Mutations in a minibinder against phosphocarrier protein HPr

Target, HPr from Mycoplasmatota: MIREEFVITYPHGLHARPATMLVGKAAQFDSVIELEFNKRTVNLKSIMGVLSLGVPENSPFIVKIEGIDEQSAMAAIRVVVTEINQLPTFYSAH

Starting binder, 94 residues: DDDDDEEALKVLAKILSFVFLFVLKVEKEGDIDAIKGMIKFLKKKAKKSKNKRERRIIKKMIKTMRFLYRLMKEKEDVDPVYDLLEELLFEVKQ

Here is the predicted structure of the unmutated complex.
């Protein structure tokens, strides 16, 4: 089992689009992948679970991975978190 | 009748989770023609449904898919699609 701490800096944290990106990446791996935040743990392959946590922006959360492909899975999670944090900010400019 | 709604909500949650991941895939691949296939799939599910609430929510998913198609065709940001799907998911969870 491996674990690593992450932060989402995208506005509103792990809301719909970032959560979908994270869940979609996690679903590609065989390992058990969990997200821990505020004493709650959910299956990171579940969009309903991840959205229920309501992880805010700039709040640390922990990803825990256990399985045959855990190293590849964690590497992929690092990449997708970076992608989420680089998303353009949507807001009304007009 | 309450048991019918509970079962319909489970079906809706599964469909909605699938639709979330579909949107991410279409956005990433740019395959806007795949949206027509999703609309056909959702129409089939609505037609087979014996539950009024299930049909209503599936019709909202179809409307959201047409909105996705328009946004992608016009090369606009699809972030609002994810927000609409999240609203539907919370509606299903309640």
């Amino acid at each position: 089992m491996i674990r690593e701490e992450f932060v989402i800096t995208y506005p509103h944290g792990l809301h719909a689009r970032p959560a979908t990106m994270l869940v979609g990446k996690a679903a590609q791996f065989d390992s058990v992948i969990e997200l821990e935040f505020n004493k709650r743990t959910v299956n990171l392959k579940s969009i309903m679970g991840v959205l229920s946590l309501g992880v805010p922006e700039n709040s640390p959360f922990i990803v825990k991975i256990e399985g045959i492909d855990e190293q590849s899975a964690m590497a992929a999670i690092r990449v997708v978190v970076t992608e989420i944090n680089q998303l353009p900010t949507f807001y009304s400019a007009h | 009748d309450d048991d019918d709604d509970e079962e319909a909500l489970k079906v809706l949650a599964k469909i909605l989770s699938f639709v979330f991941l579909f949107v991410l895939k279409v956005e990433k691949e740019g395959d806007i023609d795949a949206i027509k296939g999703m609309i056909k799939f959702l129409k089939k599910k609505a037609k087979k449904s014996k539950n009024k609430r299930e049909r209503r929510i599936i019709k909202k998913m179809i409307k959201t898919m047409r909105f996705l198609y328009r946004l992608m065709k016009e090369k606009e940001d699809v972030d609002p699609v994810y927000d609409l799907l999240e609203e539907l998911l919370f509606e299903v969870k309640q």

The site on HPr comprised the helical residues Ala16, Arg17, Thr20, Met21, Gly24, Ile47, Met48, Leu51 and Ser52, with Tyr10, His15 and Phe90 in loops. The starting binder met it mainly through helices 1 and 4. Binder Phe20, Leu24, Tyr82 and Leu89 supplied nonpolar packing, Glu86 hydrogen-bonded to the target backbone, and Glu27, Asp77 and Asp79 formed salt bridges with target Arg17.

All structures and effects on binding described here were computed, not measured. Each variant was made from the working design, the best up to that point, and compared with it.

1. Glu86 to Gln and Lys93 to Leu, both in helix 4, were predicted to improve binding. Gln86 kept the glutamate's hydrogen bond to the backbone of target Ala16 and its packing against Ala16 and Leu51. Lys93 had only grazed target Ser52, whereas Leu93 packed against Met48. Less charge beside nonpolar residues may have helped, though neither mutation was tested alone. Both entered the working design.

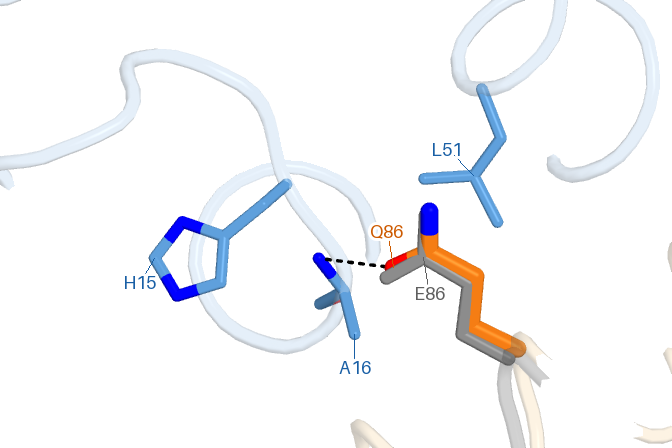
Glu86 to Gln beside target His15, Ala16 and Leu51, with the old side chain gray, the new one orange and target residues blue. Each close-up shows one of several predicted models, with close polar atoms joined by dashes; a bond that most other predictions lack is treated as absent in the text.

2. Phe18 to Ala, in helix 1, left predicted binding about the same. Neither side chain made a lasting contact with HPr, so the ring appeared dispensable. Binder Asp77 picked up a contact with target Tyr91, to no evident benefit, and the mutation was not kept.

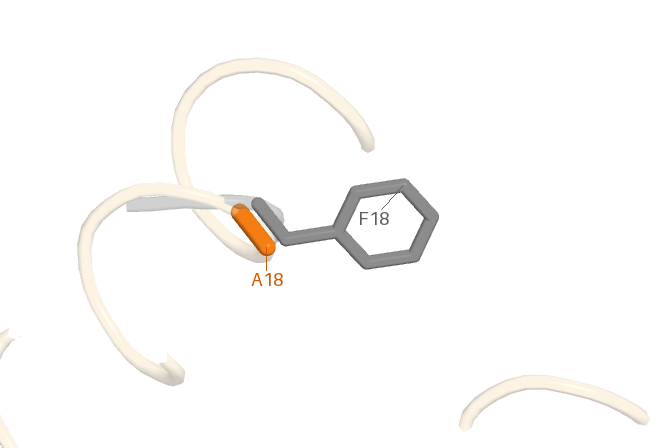
Phe18 to Ala, with no target residue near enough to be drawn.

3. With Glu27 to Asp, in helix 1, predicted binding was essentially unchanged. The shorter acid still formed the salt bridge with target Arg17, suggesting some tolerance in reach as long as the charge remained. The working design retained Glu27.

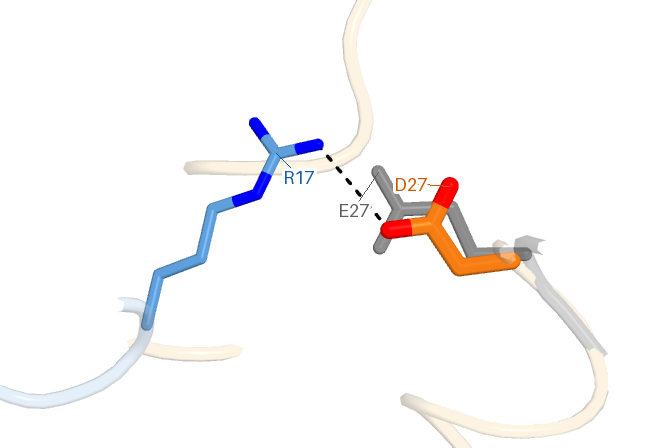
Glu27 to Asp beside target Arg17.

4. Leu24 to Thr with Glu27 to Trp gave a large predicted loss, and the variant could not be placed on HPr with confidence. Leu24 had packed against target Thr20 and Met21, and Glu27 had paired with Arg17. Threonine offers less nonpolar surface and tryptophan has no charge, so either could have been responsible. Both were discarded.

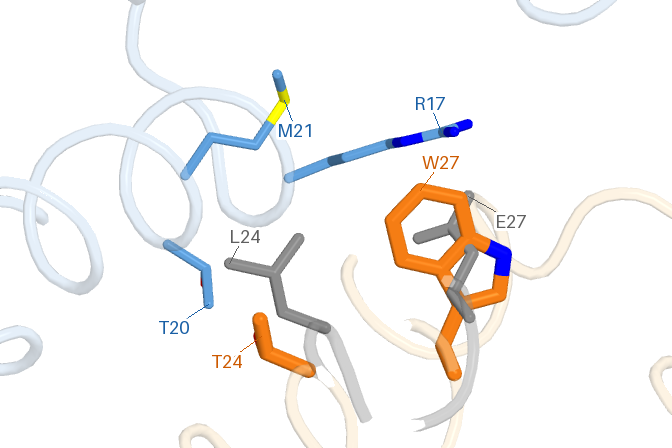
Leu24 to Thr and Glu27 to Trp, with target Arg17, Thr20 and Met21.

5. Predicted affinity was higher after Leu89 to Ala, in helix 4. Alanine still touched target Met48, as leucine had. Binder Leu16 and Val92 now also packed against that methionine, and Leu93 reached target Ser52. The smaller side chain probably let its neighbors close around Met48. Ala89 joined the working design.

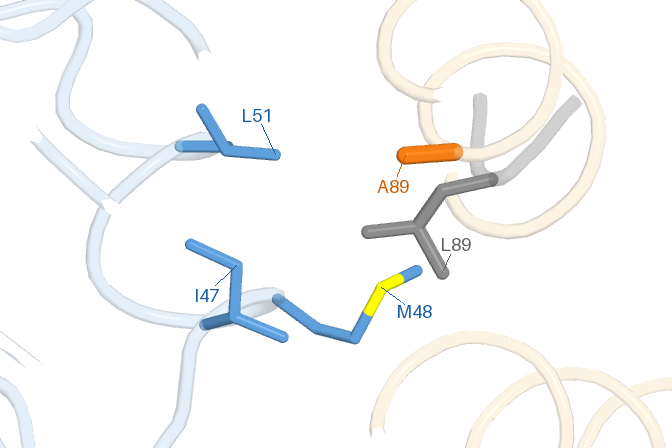
Leu89 to Ala near target Ile47, Met48 and Leu51.

6. A variant combining Leu16 to Arg, Glu27 to Arg, Tyr82 to Phe and Val92 to Arg was far inferior by the score. No reliable complex was obtained. Leu16 and Val92 had lain against target Met48, a poor partner for charged groups, while Arg27 put a positive charge where an acid had met Arg17. Any effect of removing the hydroxyl from Tyr82, which had covered target Ala16, Arg17 and Thr20, could not be separated out. None was kept.

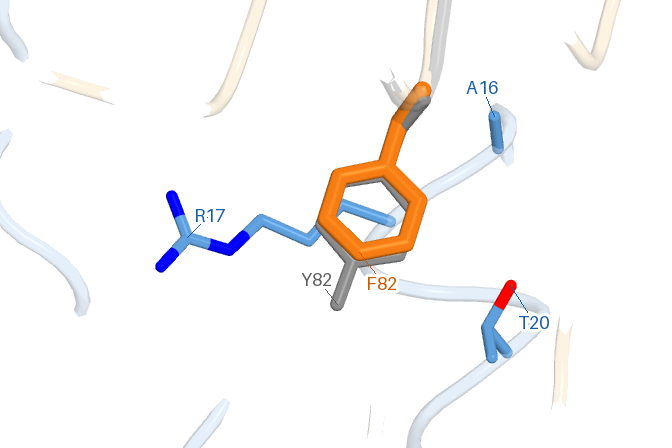
Tyr82 to Phe near target Ala16, Arg17 and Thr20, with the variant laid onto the earlier design's pose.

7. Leu16 to Gly and Leu24 to Met, both in helix 1, were predicted to impair binding severely. Met24 preserved the leucine's contacts with target Thr20 and Met21, but Gly16 scarcely reached Met48. Glycine also tends to destabilize helices, which made it the likelier cause, although the pairing left that unproven. The working design kept both leucines.

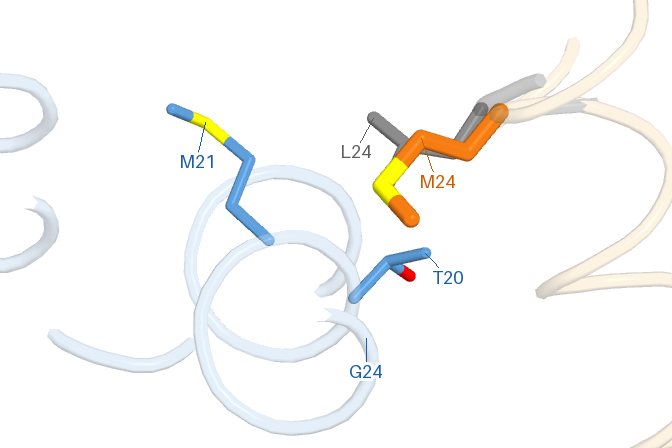
Leu24 to Met beside target Thr20, Met21 and Gly24.

8. Ala89 to Val reduced predicted binding. Valine touched target Leu51 as well as Met48, but binder Leu16 lost its packing on Met48. As with the original leucine, extra bulk here seemed to come at a neighbor's expense. Ala89 stayed.

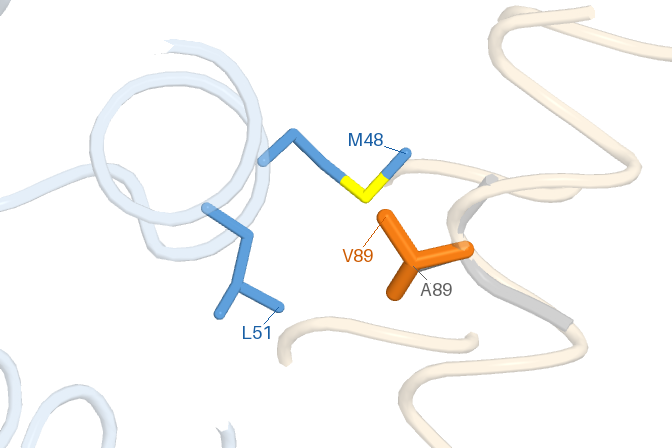
Ala89 to Val beside target Met48 and Leu51.

9. Predicted affinity fell sharply with Phe20 to Thr, in helix 1. The ring had spanned target Thr20, Ile47 and Leu51, while the binder's new threonine only brushed Thr20 and Ile47. A short, partly polar side chain probably left this largely nonpolar patch poorly covered. The mutation was rejected.

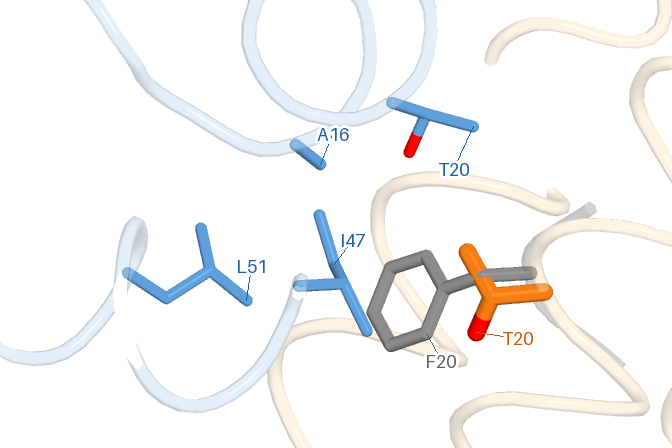
Binder Phe20 to Thr, with target Ala16, Thr20, Ile47 and Leu51.

10. Ala13 to Val, in helix 1, made no clear difference to predicted binding. Valine turned a marginal contact with target Met48 into proper packing, while binder Leu93 lost its contact with Ser52. The two changes may have offset each other, and Ala13 was retained.

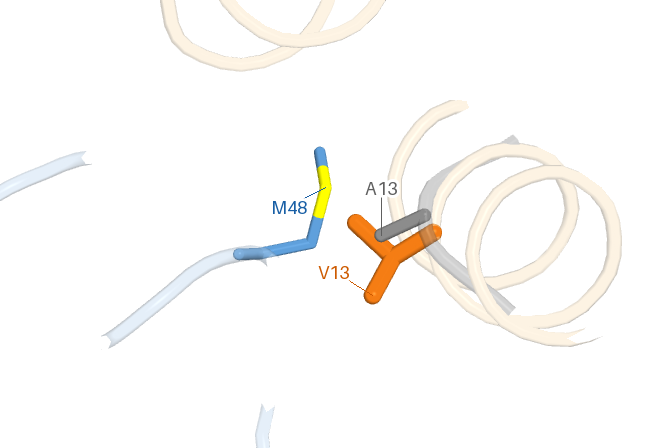
Ala13 to Val beside target Met48.

11. Leu16 to Tyr produced a large predicted loss. Tyrosine packed against target Met48 just as leucine had, so the contacts did not explain the result. A rigid ring with a polar tip may have fitted this spot less well. The working design kept Leu16.

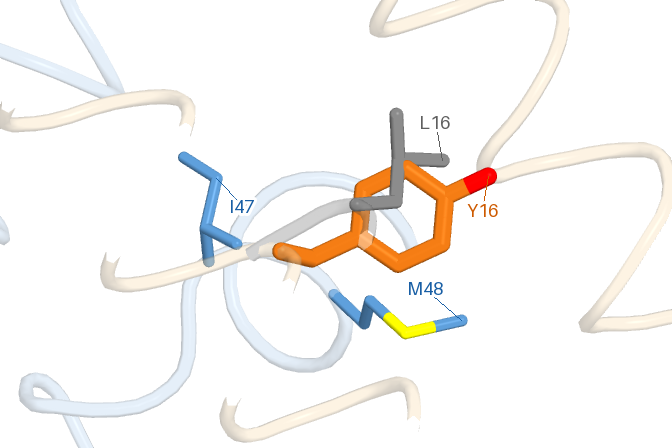
Leu16 to Tyr near target Ile47 and Met48.

12. Leu24 to Ala was predicted to impair binding. Where leucine had covered target Thr20 and Met21, alanine made only faint contact with Thr20, and binder Phe20 lost its own contact with that threonine. Position 24 apparently needed more than a methyl group to reach the target helix, and Leu24 remained.

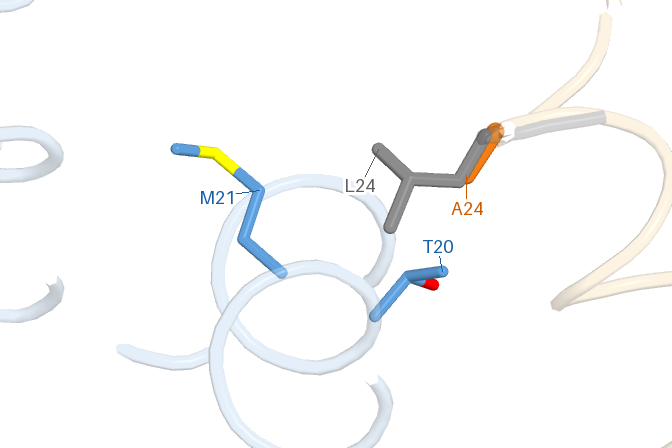
Leu24 to Ala beside target Thr20 and Met21.

13. With Leu24 to Ile and Glu27 to Met, predicted binding was greatly reduced. Isoleucine still packed against target Thr20 and Met21, but Met27 made no stable contact, and the salt bridges to Arg17 from both position 27 and binder Asp77 disappeared. That pointed toward the lost acid, without excluding a cost from isoleucine's different shape. Neither was adopted.

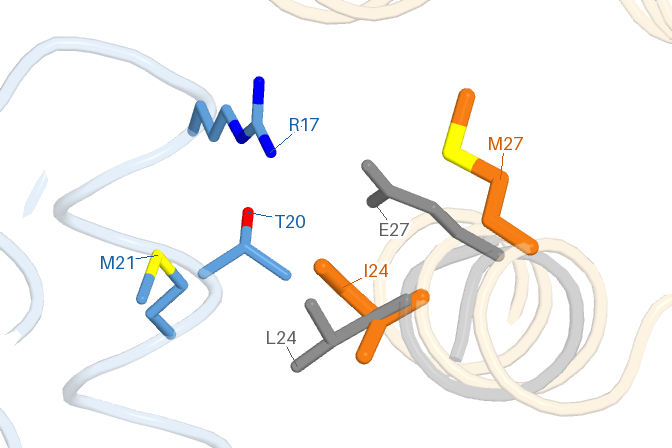
Leu24 to Ile and Glu27 to Met, with target Arg17, Thr20 and Met21.

14. Ala89 to Arg was far inferior by the score. Arginine went beyond alanine's contact with target Met48, hydrogen-bonding to its backbone and packing against Leu51 and Ser52. However, binder Val92 came away from Met48 and Leu93 from Ser52. A long, charged side chain seemed to crowd out the surrounding nonpolar packing, so Ala89 was kept.

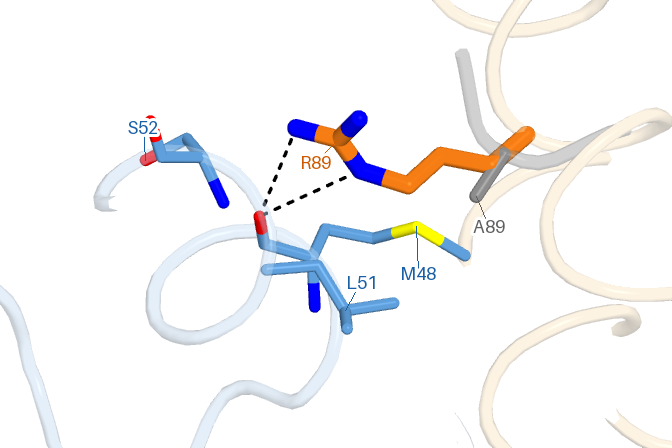
Ala89 to Arg beside target Met48, Leu51 and Ser52.

15. Glu27 to Tyr, Asp77 to Gln, Asp79 to Tyr and Gln86 to Tyr together gave a severe predicted loss. The variant had no dependable placement on HPr. It lacked every acid that had paired with target Arg17, and a bulky ring replaced the glutamine that had bonded to the Ala16 backbone. The cost could not be divided among the mutations, and all were dropped.

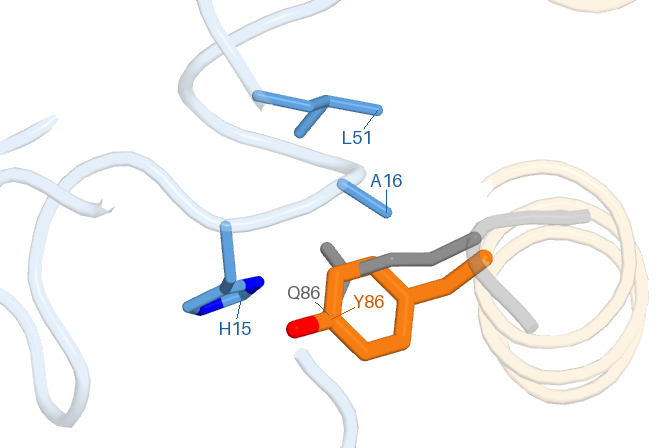
Gln86 to Tyr, with target His15, Ala16 and Leu51.

16. Predicted affinity was much lower with Glu27 to Arg and Asp83 to Asn. At position 83, in helix 4, both side chains merely skimmed target His15 and Ala16. Arg27, however, replaced a salt bridge with a like charge close to target Arg17, and binder Asp77 lost its bridge too. Repulsion was a plausible cause, though Arg27 was not tested alone. The working design was unchanged.

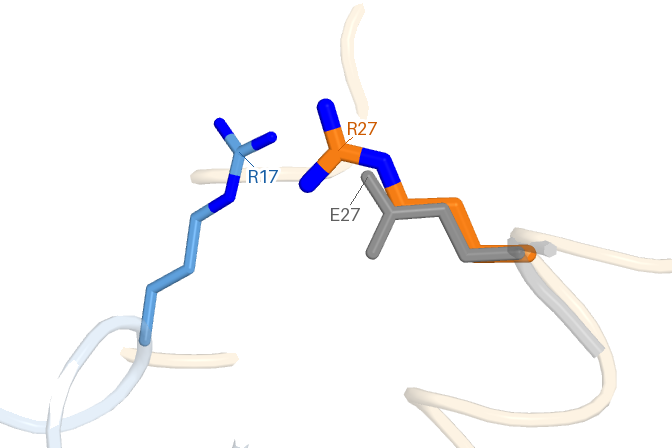
Glu27 to Arg beside target Arg17.

17. Tyr82 to Trp, in helix 4, brought a predicted gain. Tryptophan lay against the same target residues, Ala16, Arg17 and Thr20. Binder Phe20 gained contacts with target Ala16 and Met48, and binder Leu21 with Ile47. In exchange, Asp77 lost its salt bridge to Arg17, Gln86 its packing on Leu51, and Val92 its contact with Met48. The broader ring may have covered the site better and shifted helix 1 into closer packing. Trp82 entered the working design.

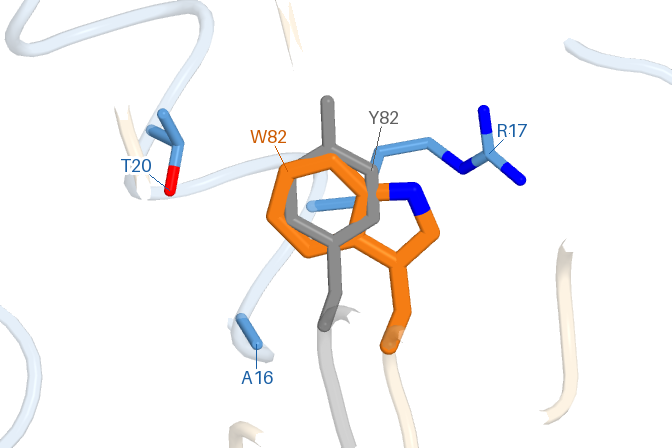
Tyr82 to Trp beside target Ala16, Arg17 and Thr20.

18. Asp79 to Lys, in helix 4, had little effect on predicted binding. The salt bridge with target Arg17 was lost, and lysine made no persistent contact. That bridge therefore seemed expendable, perhaps because Glu27 remained and the flexible lysine could avoid the arginine. Asp79 was retained.

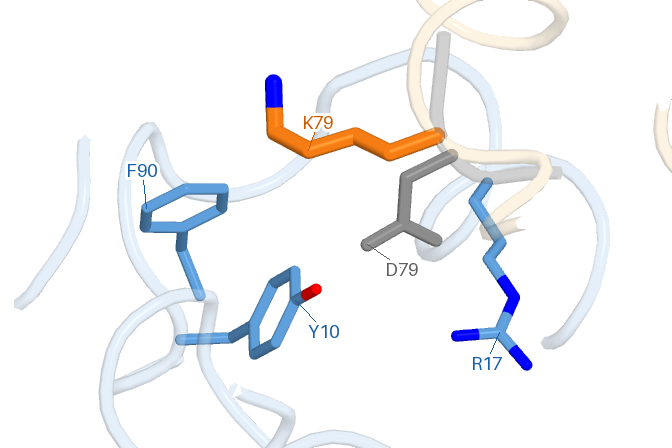
Asp79 to Lys near target Tyr10, Arg17 and Phe90.

19. Asp5 to Glu, Phe18 to Ala and Phe20 to Leu in helix 1, with Asp33 to Pro in helix 2, were predicted to improve binding. Positions 5, 18 and 33 had no steady contact with HPr before or after. Phe20 had touched target Ala16, Thr20, Ile47, Met48 and Leu51, whereas Leu20 packed only against Ile47. Binder Val92 regained Met48 as Ala89 lost it. These contacts did not account for the gain, and no single mutation could be credited, although Ala18 alone had been neutral earlier. All were carried forward.

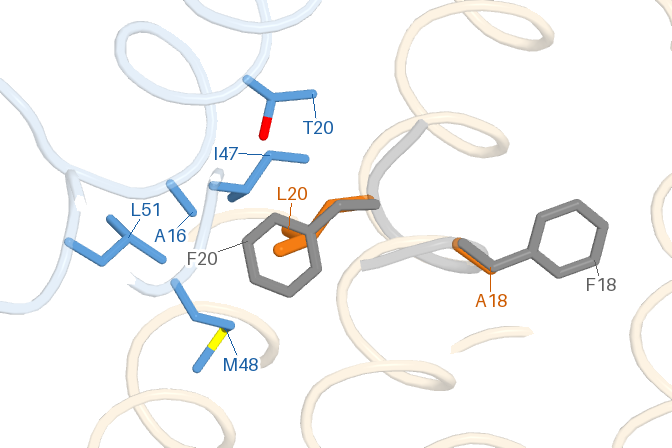
Binder Phe20 to Leu and Phe18 to Ala, with target Ala16, Thr20, Ile47, Met48 and Leu51.

Variant 19 was the best design overall, with a confidently modelled interface and predicted binding far better than that of the starting binder. It carried Glu5, Ala18, Leu20, Pro33, Trp82, Gln86, Ala89 and Leu93.

Final binder: DDDDEEEALKVLAKILSAVLLFVLKVEKEGDIPAIKGMIKFLKKKAKKSKNKRERRIIKKMIKTMRFLYRLMKEKEDVDPVWDLLQELAFEVLQ

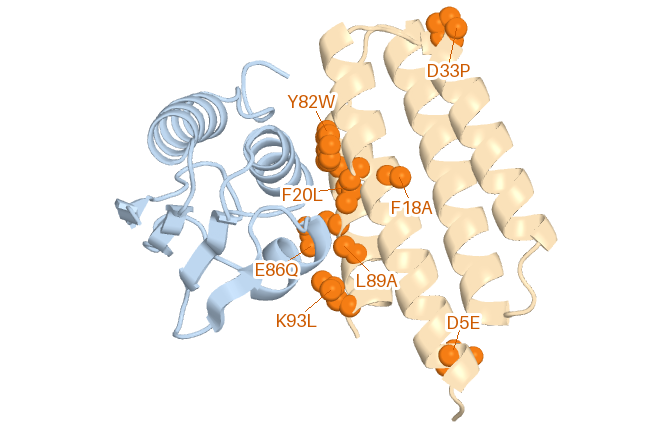
The final complex, with the target pale blue, the binder pale orange and side chains that differ from the start shown as orange spheres.

The predictions favored nonpolar packing around target Met48, supplied by binder Leu16, Val92 and Leu93, with a small residue at position 89 to leave them room. Along helix 1 they favored sizeable hydrophobic side chains: Leu24 against target Thr20 and Met21, and Phe or Leu at binder position 20 against Ile47, supported by Leu21. On helix 4, Trp82 was preferred to tyrosine over target Ala16, Arg17 and Thr20, and Gln86 maintained the hydrogen bond to the Ala16 backbone.

Opposite target Arg17, the predictions favored an acid at position 27, either Glu or Asp. Every variant lacking one fared much worse, though each also carried other mutations. The salt bridges from Asp77 and Asp79 appeared less important. The computed results argued against side chains larger than alanine at binder position 89, tyrosine at 16, threonine at 20 and alanine at 24, and less directly against glycine or arginine at 16 and a positive charge at 27.